The target is a YbjN domain-containing protein from Alphaproteobacteria: MDFFSQNKIVSYANPIDCIEDHIYKFDVEPLRYTADHLGLKFNGSWSKYEIAIVWNETNKIINFSACYDFKNKIKITKEIYSLISSINEKINLGYFHYCSRHETIFFKYQVSTKGLNYMTLEQIEDFLSVVIKEFDRFFPIFLISFSKKNDEKFILRNSMLDRYGLA

The starting design is a 72-residue minibinder: SKVDLPFFSKEDQEAILKYLLIVRDTSNSFEKRQEGLYKAFAVVVNSGVDPTIKQLEEIIEAFMKIVKEPQN

Modelled complex:
């Protein structure tokens, strides 16, 4: 259905309000932190995640971000930067980066609303779907790579205290 | 079901499948299924195979195919 053709498109001054009103279509647990900050918790294929959605009214930018919650802090290496660059070549929207403050990998997707009269439902669905899909897609690649390159192999082994099905 | 990843040994492929069947079984708790998933990834890490990024994508696709069969 083309939302532009319906003549019933609802315009929101705050796009976070629009997103919150339509979030029921996704299997997520929302928490509104402030007028400009919405958190969404969800279960992916591989892990539990949280998306932060932040409205910057001054610059008219919506920020979608998520970070991996690995059991240990990630030490940045040349191999991790190379991996991030290679992965970013494979995606159309958004990007991964290492955040030194949080010592983990973030996915970010930023959208300017300048010049738009409204944010459509289809745009909201597409933006959320992109973040959810790409973040979950690459989780195991980052997990495996950290485990081989940063002594995180030990952490995986420790989480496997039950030796199931080895007999 | 089987893991069709011939660059792993048969032993490793069998171990991966065993853990992925735990993940697929929805009667298991989320925590047990997550632990099974981490164990499947640990087989990959401990295998001695040093996969390229393309091979990692193949591994993940194979894992998802097995895990999501009864859900899809």
């Amino acid at each position: 259905m083309d939302f532009f053709s319906q003549n019933k498109i609802v315009s929101y001054a705050n796009p976070i309000d629009c997103i919150e009103d339509h979030i029921y279509k996704f299997d997520v647990e929302p928490l509104r932190y402030t007028a400009d900050h919405l958190g969404l918790k969800f279960n992916g294929s591989w892990s539990k995640y949280e998306i932060a959605i932040v409205w910057n009214e001054t610059n008219k930018i919506i920020n979608f971000s998520a970070c991996y919650d690995f059991k240990n802090k990630i030490k940045i290496t040349k191999e991790i930067y190379s991996l991030i660059s290679s992965i970013n070549e494979k995606i159309n929207l958004g990007y991964f980066h290492y955040c030194s403050r949080h010592e983990t990998i973030f996915f970010k997707y930023q959208v300017s609303t300048k010049g738009l009269n409204y944010m459509t439902l289809e745009q909201i669905e597409d933006f959320l779907s992109v973040v959810i899909k790409e973040f979950d897609r690459f989780f195991p690649i980052f997990l495996i790579s950290f485990s081989k390159k940063n002594d995180e192999k030990f952490i995986l082994r420790n989480s496997m205290l039950d030796r199931y099905g080895l007999a | 079901s089987k893991v069709d990843l011939p660059f792993f040994s048969k032993e490793d492929q069998e171990a991966i499948l065993k853990y992925l069947l735990i993940v697929r079984d929805t009667s298991n708790s989320f925590e047990k299924r997550q632990e099974g998933l981490y164990k499947a990834f640990a087989v990959v890490v401990n295998s001695g195979v040093d996969p390229t990024i393309k091979q990692l994508e193949e591994i993940i696709e194979a894992f998802m195919k097995i895990v999501k069969e009864p859900q899809n």

Binder helices 2 and 3 cover a site comprising the target's loop residue W46, a mostly hydrophobic helical stretch from F139 to K148, and L83 and K90 on another helix. All structures and effects here come from comparing computed models, not from measurements. Each design makes substitutions in the template, meaning the best binder so far.

## Design 1

Binder L56 contacts target I141 and I144, binder E57 meets target K90, and binder K32 has no steady partner. How does K32A/L56V/E57D affect the predicted favourability of binding?

Result: It goes down, and the template stays. The binder cannot be placed reliably, so its contacts are unknown. Shorter side chains at 56 and 57 may reach the target less well.

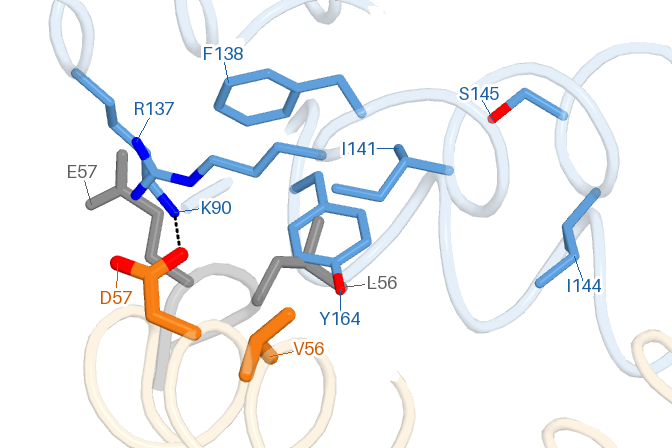
L56V/E57D near target K90, I141 and I144, with old side chains gray, new ones orange and target residues blue. Here and below, any dashes link polar atoms that lie close in one sampled model; the text counts only contacts that most of the models share.

## Design 2

How does L56I/E57D, again opposite target I141, I144 and K90, alter the modelled interaction?

Result: It is diminished, and the template stays. No dependable pose emerges. Branching near the backbone at 56 or a shorter acid at 57 could be responsible.

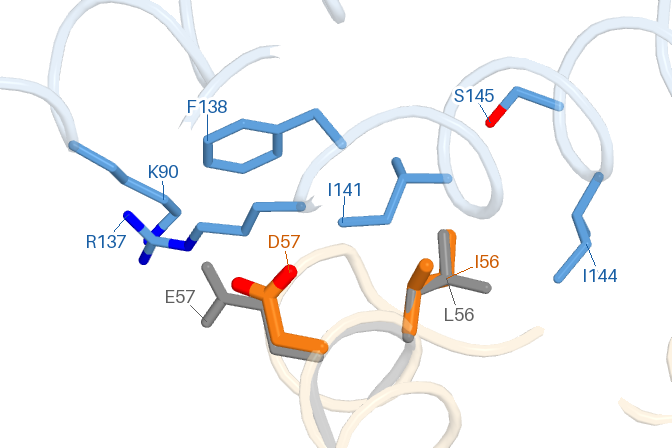
L56I/E57D overlaid on the template's pose, near target K90, I141 and I144.

## Design 3

Binder loop residue V49 has no steady contact, while E57 meets target K90. Is V49L/E57D expected to enhance or reduce affinity?

Result: It is expected to reduce affinity and is dropped. Placement is again uncertain. E57D is common to these poorer designs and therefore suspect, but it is never tested alone.

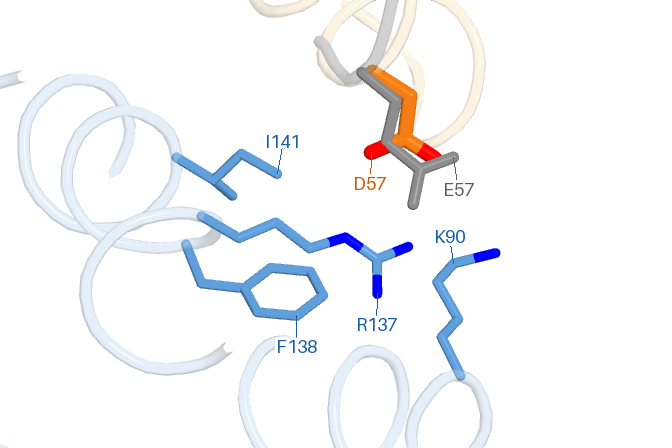
E57D overlaid on the template's pose, near target K90 and F138.

## Design 4

Binder A42 grazes target L156, binder N46 has no steady partner, and binder D50 forms a salt bridge with target K148. Does A42V/N46E/D50Q weaken or strengthen predicted binding?

Result: It weakens predicted binding, and the template stays. Neutral glutamine cannot keep the salt bridge, a plausible cost, though there is no reliable pose to check.

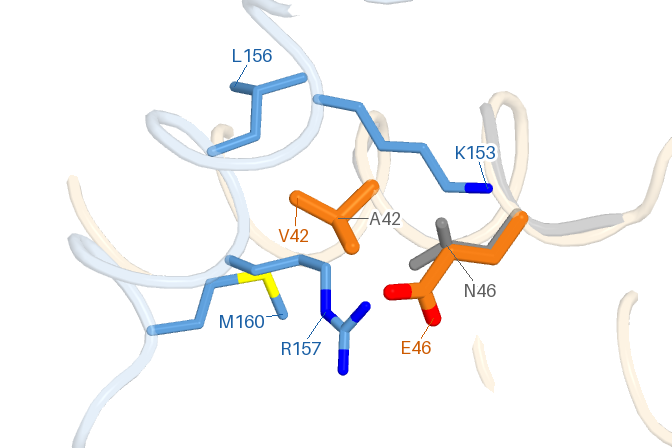
A42V/N46E overlaid on the template's pose, near target K153 and L156.

## Design 5

Binder E57 meets target K90, and binder I60 rests against target W46, P140 and I141. Is E57F/I60G predicted to be favourable for binding?

Result: Yes, strongly, and this becomes the template. F57 lies against target S86, I87, K90, F138 and I141, while G60 only brushes target I141. The binder shifts, losing its D50 salt bridge and the contact between its L56 and target I141. The ring probably buries more nonpolar surface and glycine may make room for the shift, but their effects are not separated.

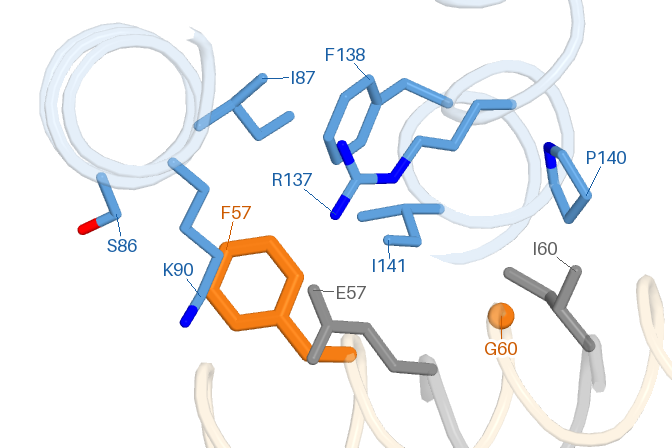
E57F/I60G among target S86, I87, K90, F138 and I141.

## Design 6

Binder D50 now only grazes target K148. How does D50L affect the computed favourability of binding?

Result: It goes down, so D50 stays. L50 also grazes target K148, and binder F30 gains target S47. A negative charge near the lysine may help even without a steady salt bridge.

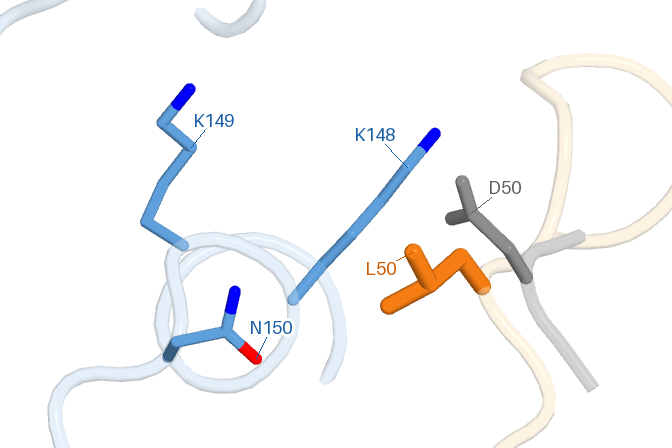
D50L beside target K148, K149 and N150.

## Design 7

Binder L37 contacts target W46 and F139, while binder A42 now lacks a steady partner. How does L37D/A42W alter the modelled interaction?

Result: It is greatly diminished, and the template stays. The binder finds no convincing position. Burying a charge against aromatic rings is probably costly, and the bulky tryptophan at 42 may also interfere.

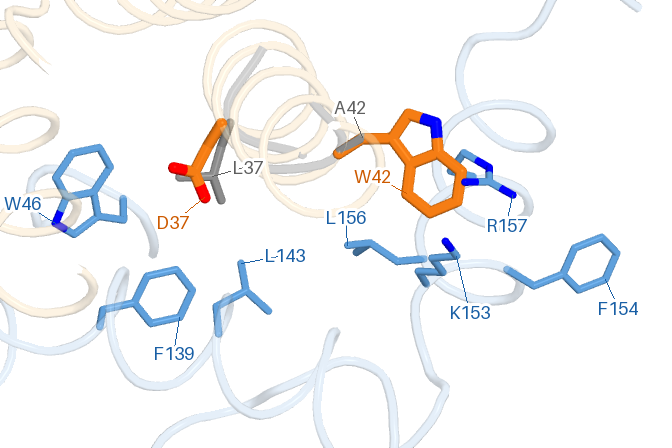
L37D/A42W overlaid on the template's pose, near target W46, F139 and L156.

## Design 8

Binder F30 touches target K48, and binder F41 covers target P140, L143 and I144. Is F30Q/F41Y expected to enhance or reduce affinity?

Result: It is expected to reduce affinity and is dropped. Q30 meets target N43 instead. Y41 keeps target L143 and I144, loses P140 and hydrogen-bonds to S147. That bond may not repay the nonpolar contact lost across both positions.

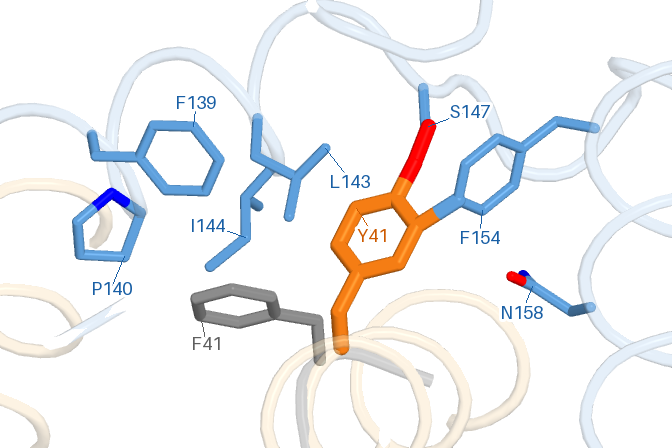
F41Y near target P140, L143, I144 and S147.

## Design 9

Binder M64 lies against target S45, W46 and R137. Does M64Y weaken or strengthen predicted binding?

Result: It weakens predicted binding, so M64 stays. Y64 retains target W46 and R137 but loses S45. A rigid ring may fit beside this loop less well than a flexible chain.

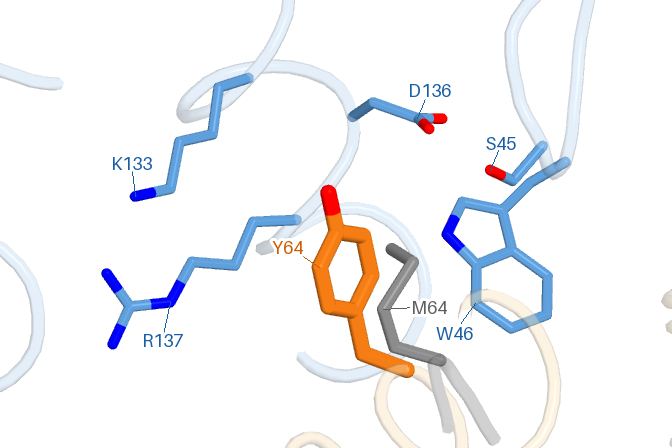
M64Y beside target S45, W46 and R137.

## Design 10

Binder I53 touches target S86, and binder L56 touches target I144. Is I53F/L56Q predicted to be favourable for binding?

Result: No, it is strongly unfavourable, and the template stays. F53 reaches target E79, S82 and L83, and Q56 meets target I144 and K148. Despite gains elsewhere, binder V44 loses target I144 and binder F57 loses target F138. A polar amide may suit this hydrophobic surface poorly, or the new ring may displace its neighbours.

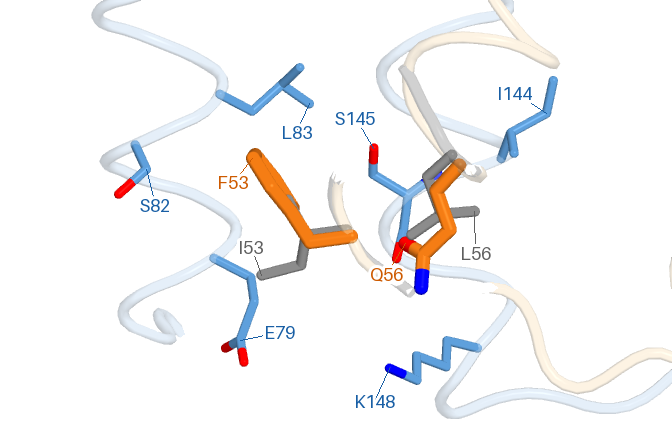
I53F/L56Q near target S82, L83, I144 and K148, with the template overlaid on the new pose.

## Design 11

Binder K39 has no steady partner, while F57 sits among target S86, I87, K90, F138 and I141. How does K39L/F57Y affect the predicted favourability of binding?

Result: It goes down, and the template stays. L39 reaches target Y164. Y57 hydrogen-bonds to target S86 and the backbone of S86 and I87, but loses F138. Stripping water from the hydroxyl may cost more than these bonds return, though K39L could contribute.

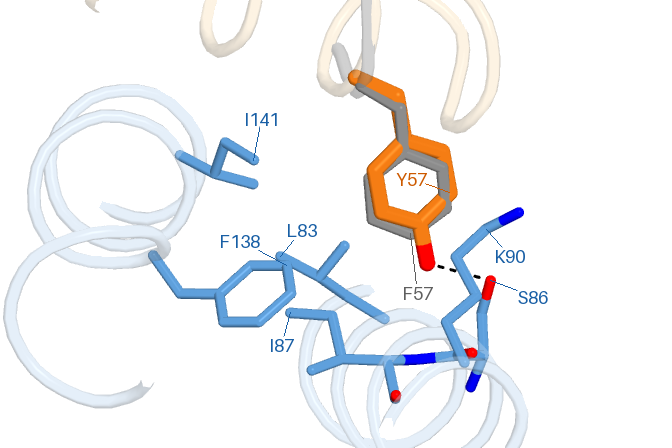
F57Y among target S86, I87, K90 and F138.

## Design 12

Binder E31 and K32 make no steady contact, and F63 rests on target W46. How does E31M/K32P/F63M alter the modelled interaction?

Result: It is enhanced, and this becomes the template. M63 keeps target W46, while binder M31 and P32 remain without partners. Binder Q34 and N46 gain hydrogen bonds to the target backbone at L161 and N150, respectively. Binder L37 gains target S159, and binder F30 loses target K48. The benefit seems indirect and cannot be assigned to one substitution.

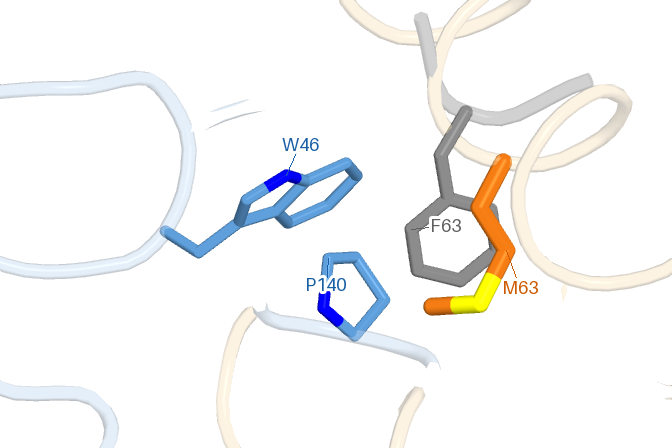
F63M beside target W46 and P140.

## Design 13

Binder R33 lacks a steady partner, while L37 contacts target W46 and S159. Is R33K/L37H expected to enhance or reduce affinity?

Result: It is expected to reduce affinity sharply and is dropped. The pose is unreliable. As with L37D, polarity beside target W46 is a likely cause, although neither substitution is tested alone.

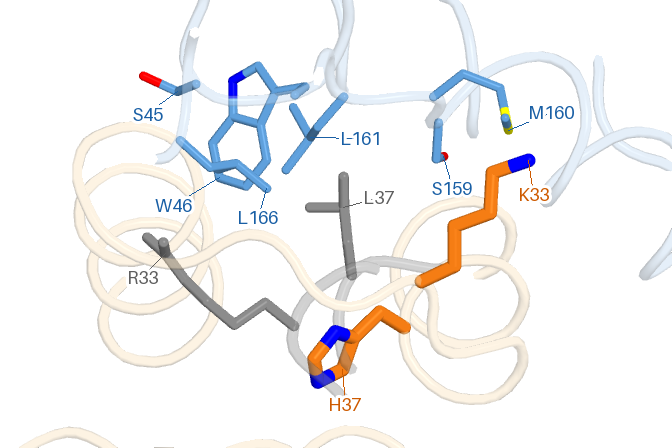
R33K/L37H overlaid on the template's pose, near target W46 and S159.

## Design 14

In this template, binder L56 touches target I141 and I144. Does L56Y weaken or strengthen predicted binding?

Result: Neither; it holds about steady, and L56 stays. Y56 keeps those partners and adds target S145, while contacts around target S159 to L166 are both gained and lost. The position apparently has room for a ring without benefiting from it.

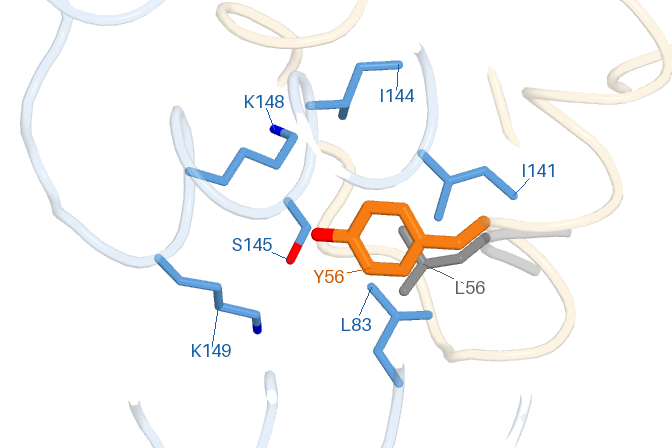
L56Y near target I141, I144 and S145.

## Design 15

Binder L37 still contacts target W46 and S159. Is L37F predicted to be favourable for binding?

Result: Yes, and this becomes the template. F37 meets target W46, F139, P140 and L143. The pose shifts, bringing binder V23 onto target W46 and binder F30 onto target N43 and S47, while some contacts with target L156 and L161 disappear. The larger nonpolar ring probably fills the space between the target's loop and helix better.

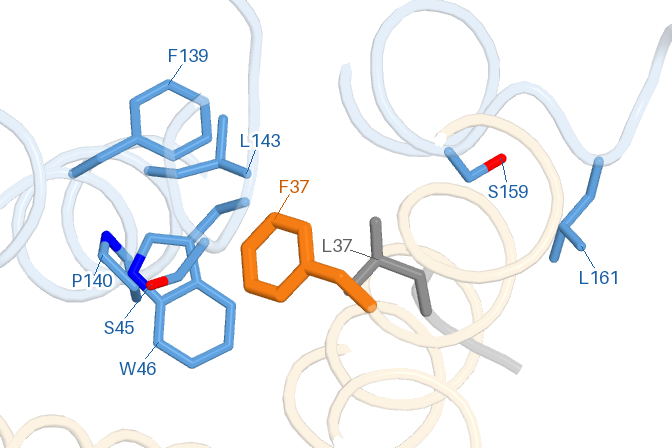
L37F among target W46, F139, P140 and L143.

## Design 16

Binder Y38 contacts target N158 and S159, and binder M64 touches target W46. How does Y38K/M64E affect the computed favourability of binding?

Result: It is essentially unaffected, and the template stays. K38 has no steady partner, and E64 only skims target W46 and R137. Target K148 trades its bonds to binder D50 and P51 for backbone hydrogen bonds to binder V45 and V49. These may compensate, or the lost contacts may matter little.

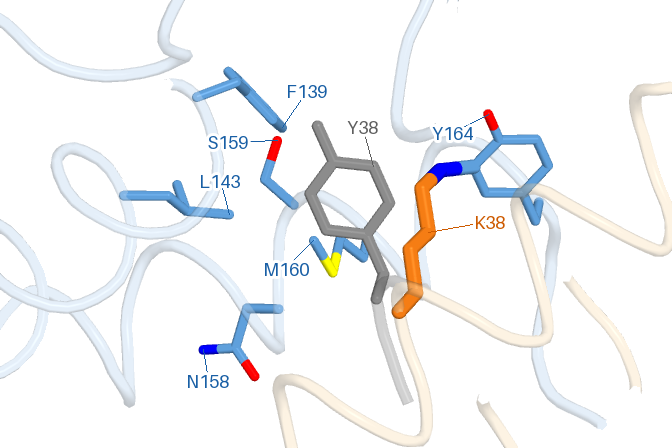
Y38K near target N158 and S159.

## What the target wants

The best binder is design 15, which carries E31M/K32P/L37F/E57F/I60G/F63M and is predicted to bind far better than the start: SKVDLPFFSKEDQEAILKYLLIVRDTSNSFMPRQEGFYKAFAVVVNSGVDPTIKQLFEIGEAMMKIVKEPQN

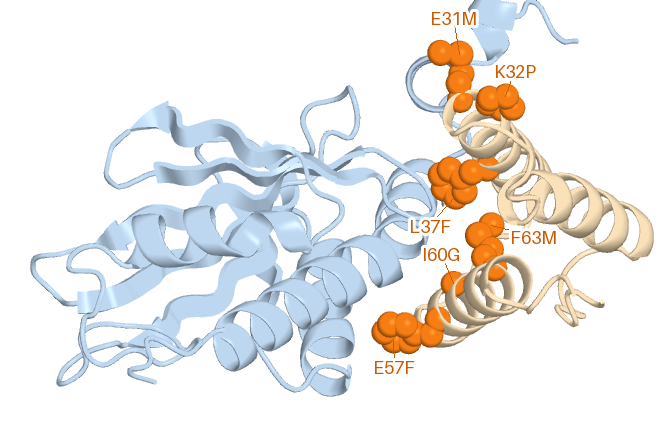
The final complex, with the target pale blue, the binder pale orange and side chains that differ from the start as orange spheres.

The predictions favour phenylalanine at binder position 37, between target W46 and the F139 to L143 stretch. They also favour phenylalanine at binder 57, against target I87, F138 and I141, though that evidence is shared with glycine at 60.

In the confidently modelled final interface, binder F41, V44 and L56 cover target I144, with tyrosine tolerated at 56. Binder V23, M63, M64 and V67 surround target W46, binder F30 meets target N43, S47 and K48, and binder D50 pairs with target K148.

The predictions argue against replacing the acid at 50 with leucine or putting tyrosine at 64. Less directly, combined substitutions warn against aspartate or histidine at 37, glutamine at 56, aspartate at 57 and tyrosine at 41 or 57. Overall, they favour well-fitted nonpolar contact over extra hydrogen bonds at the centre of this site.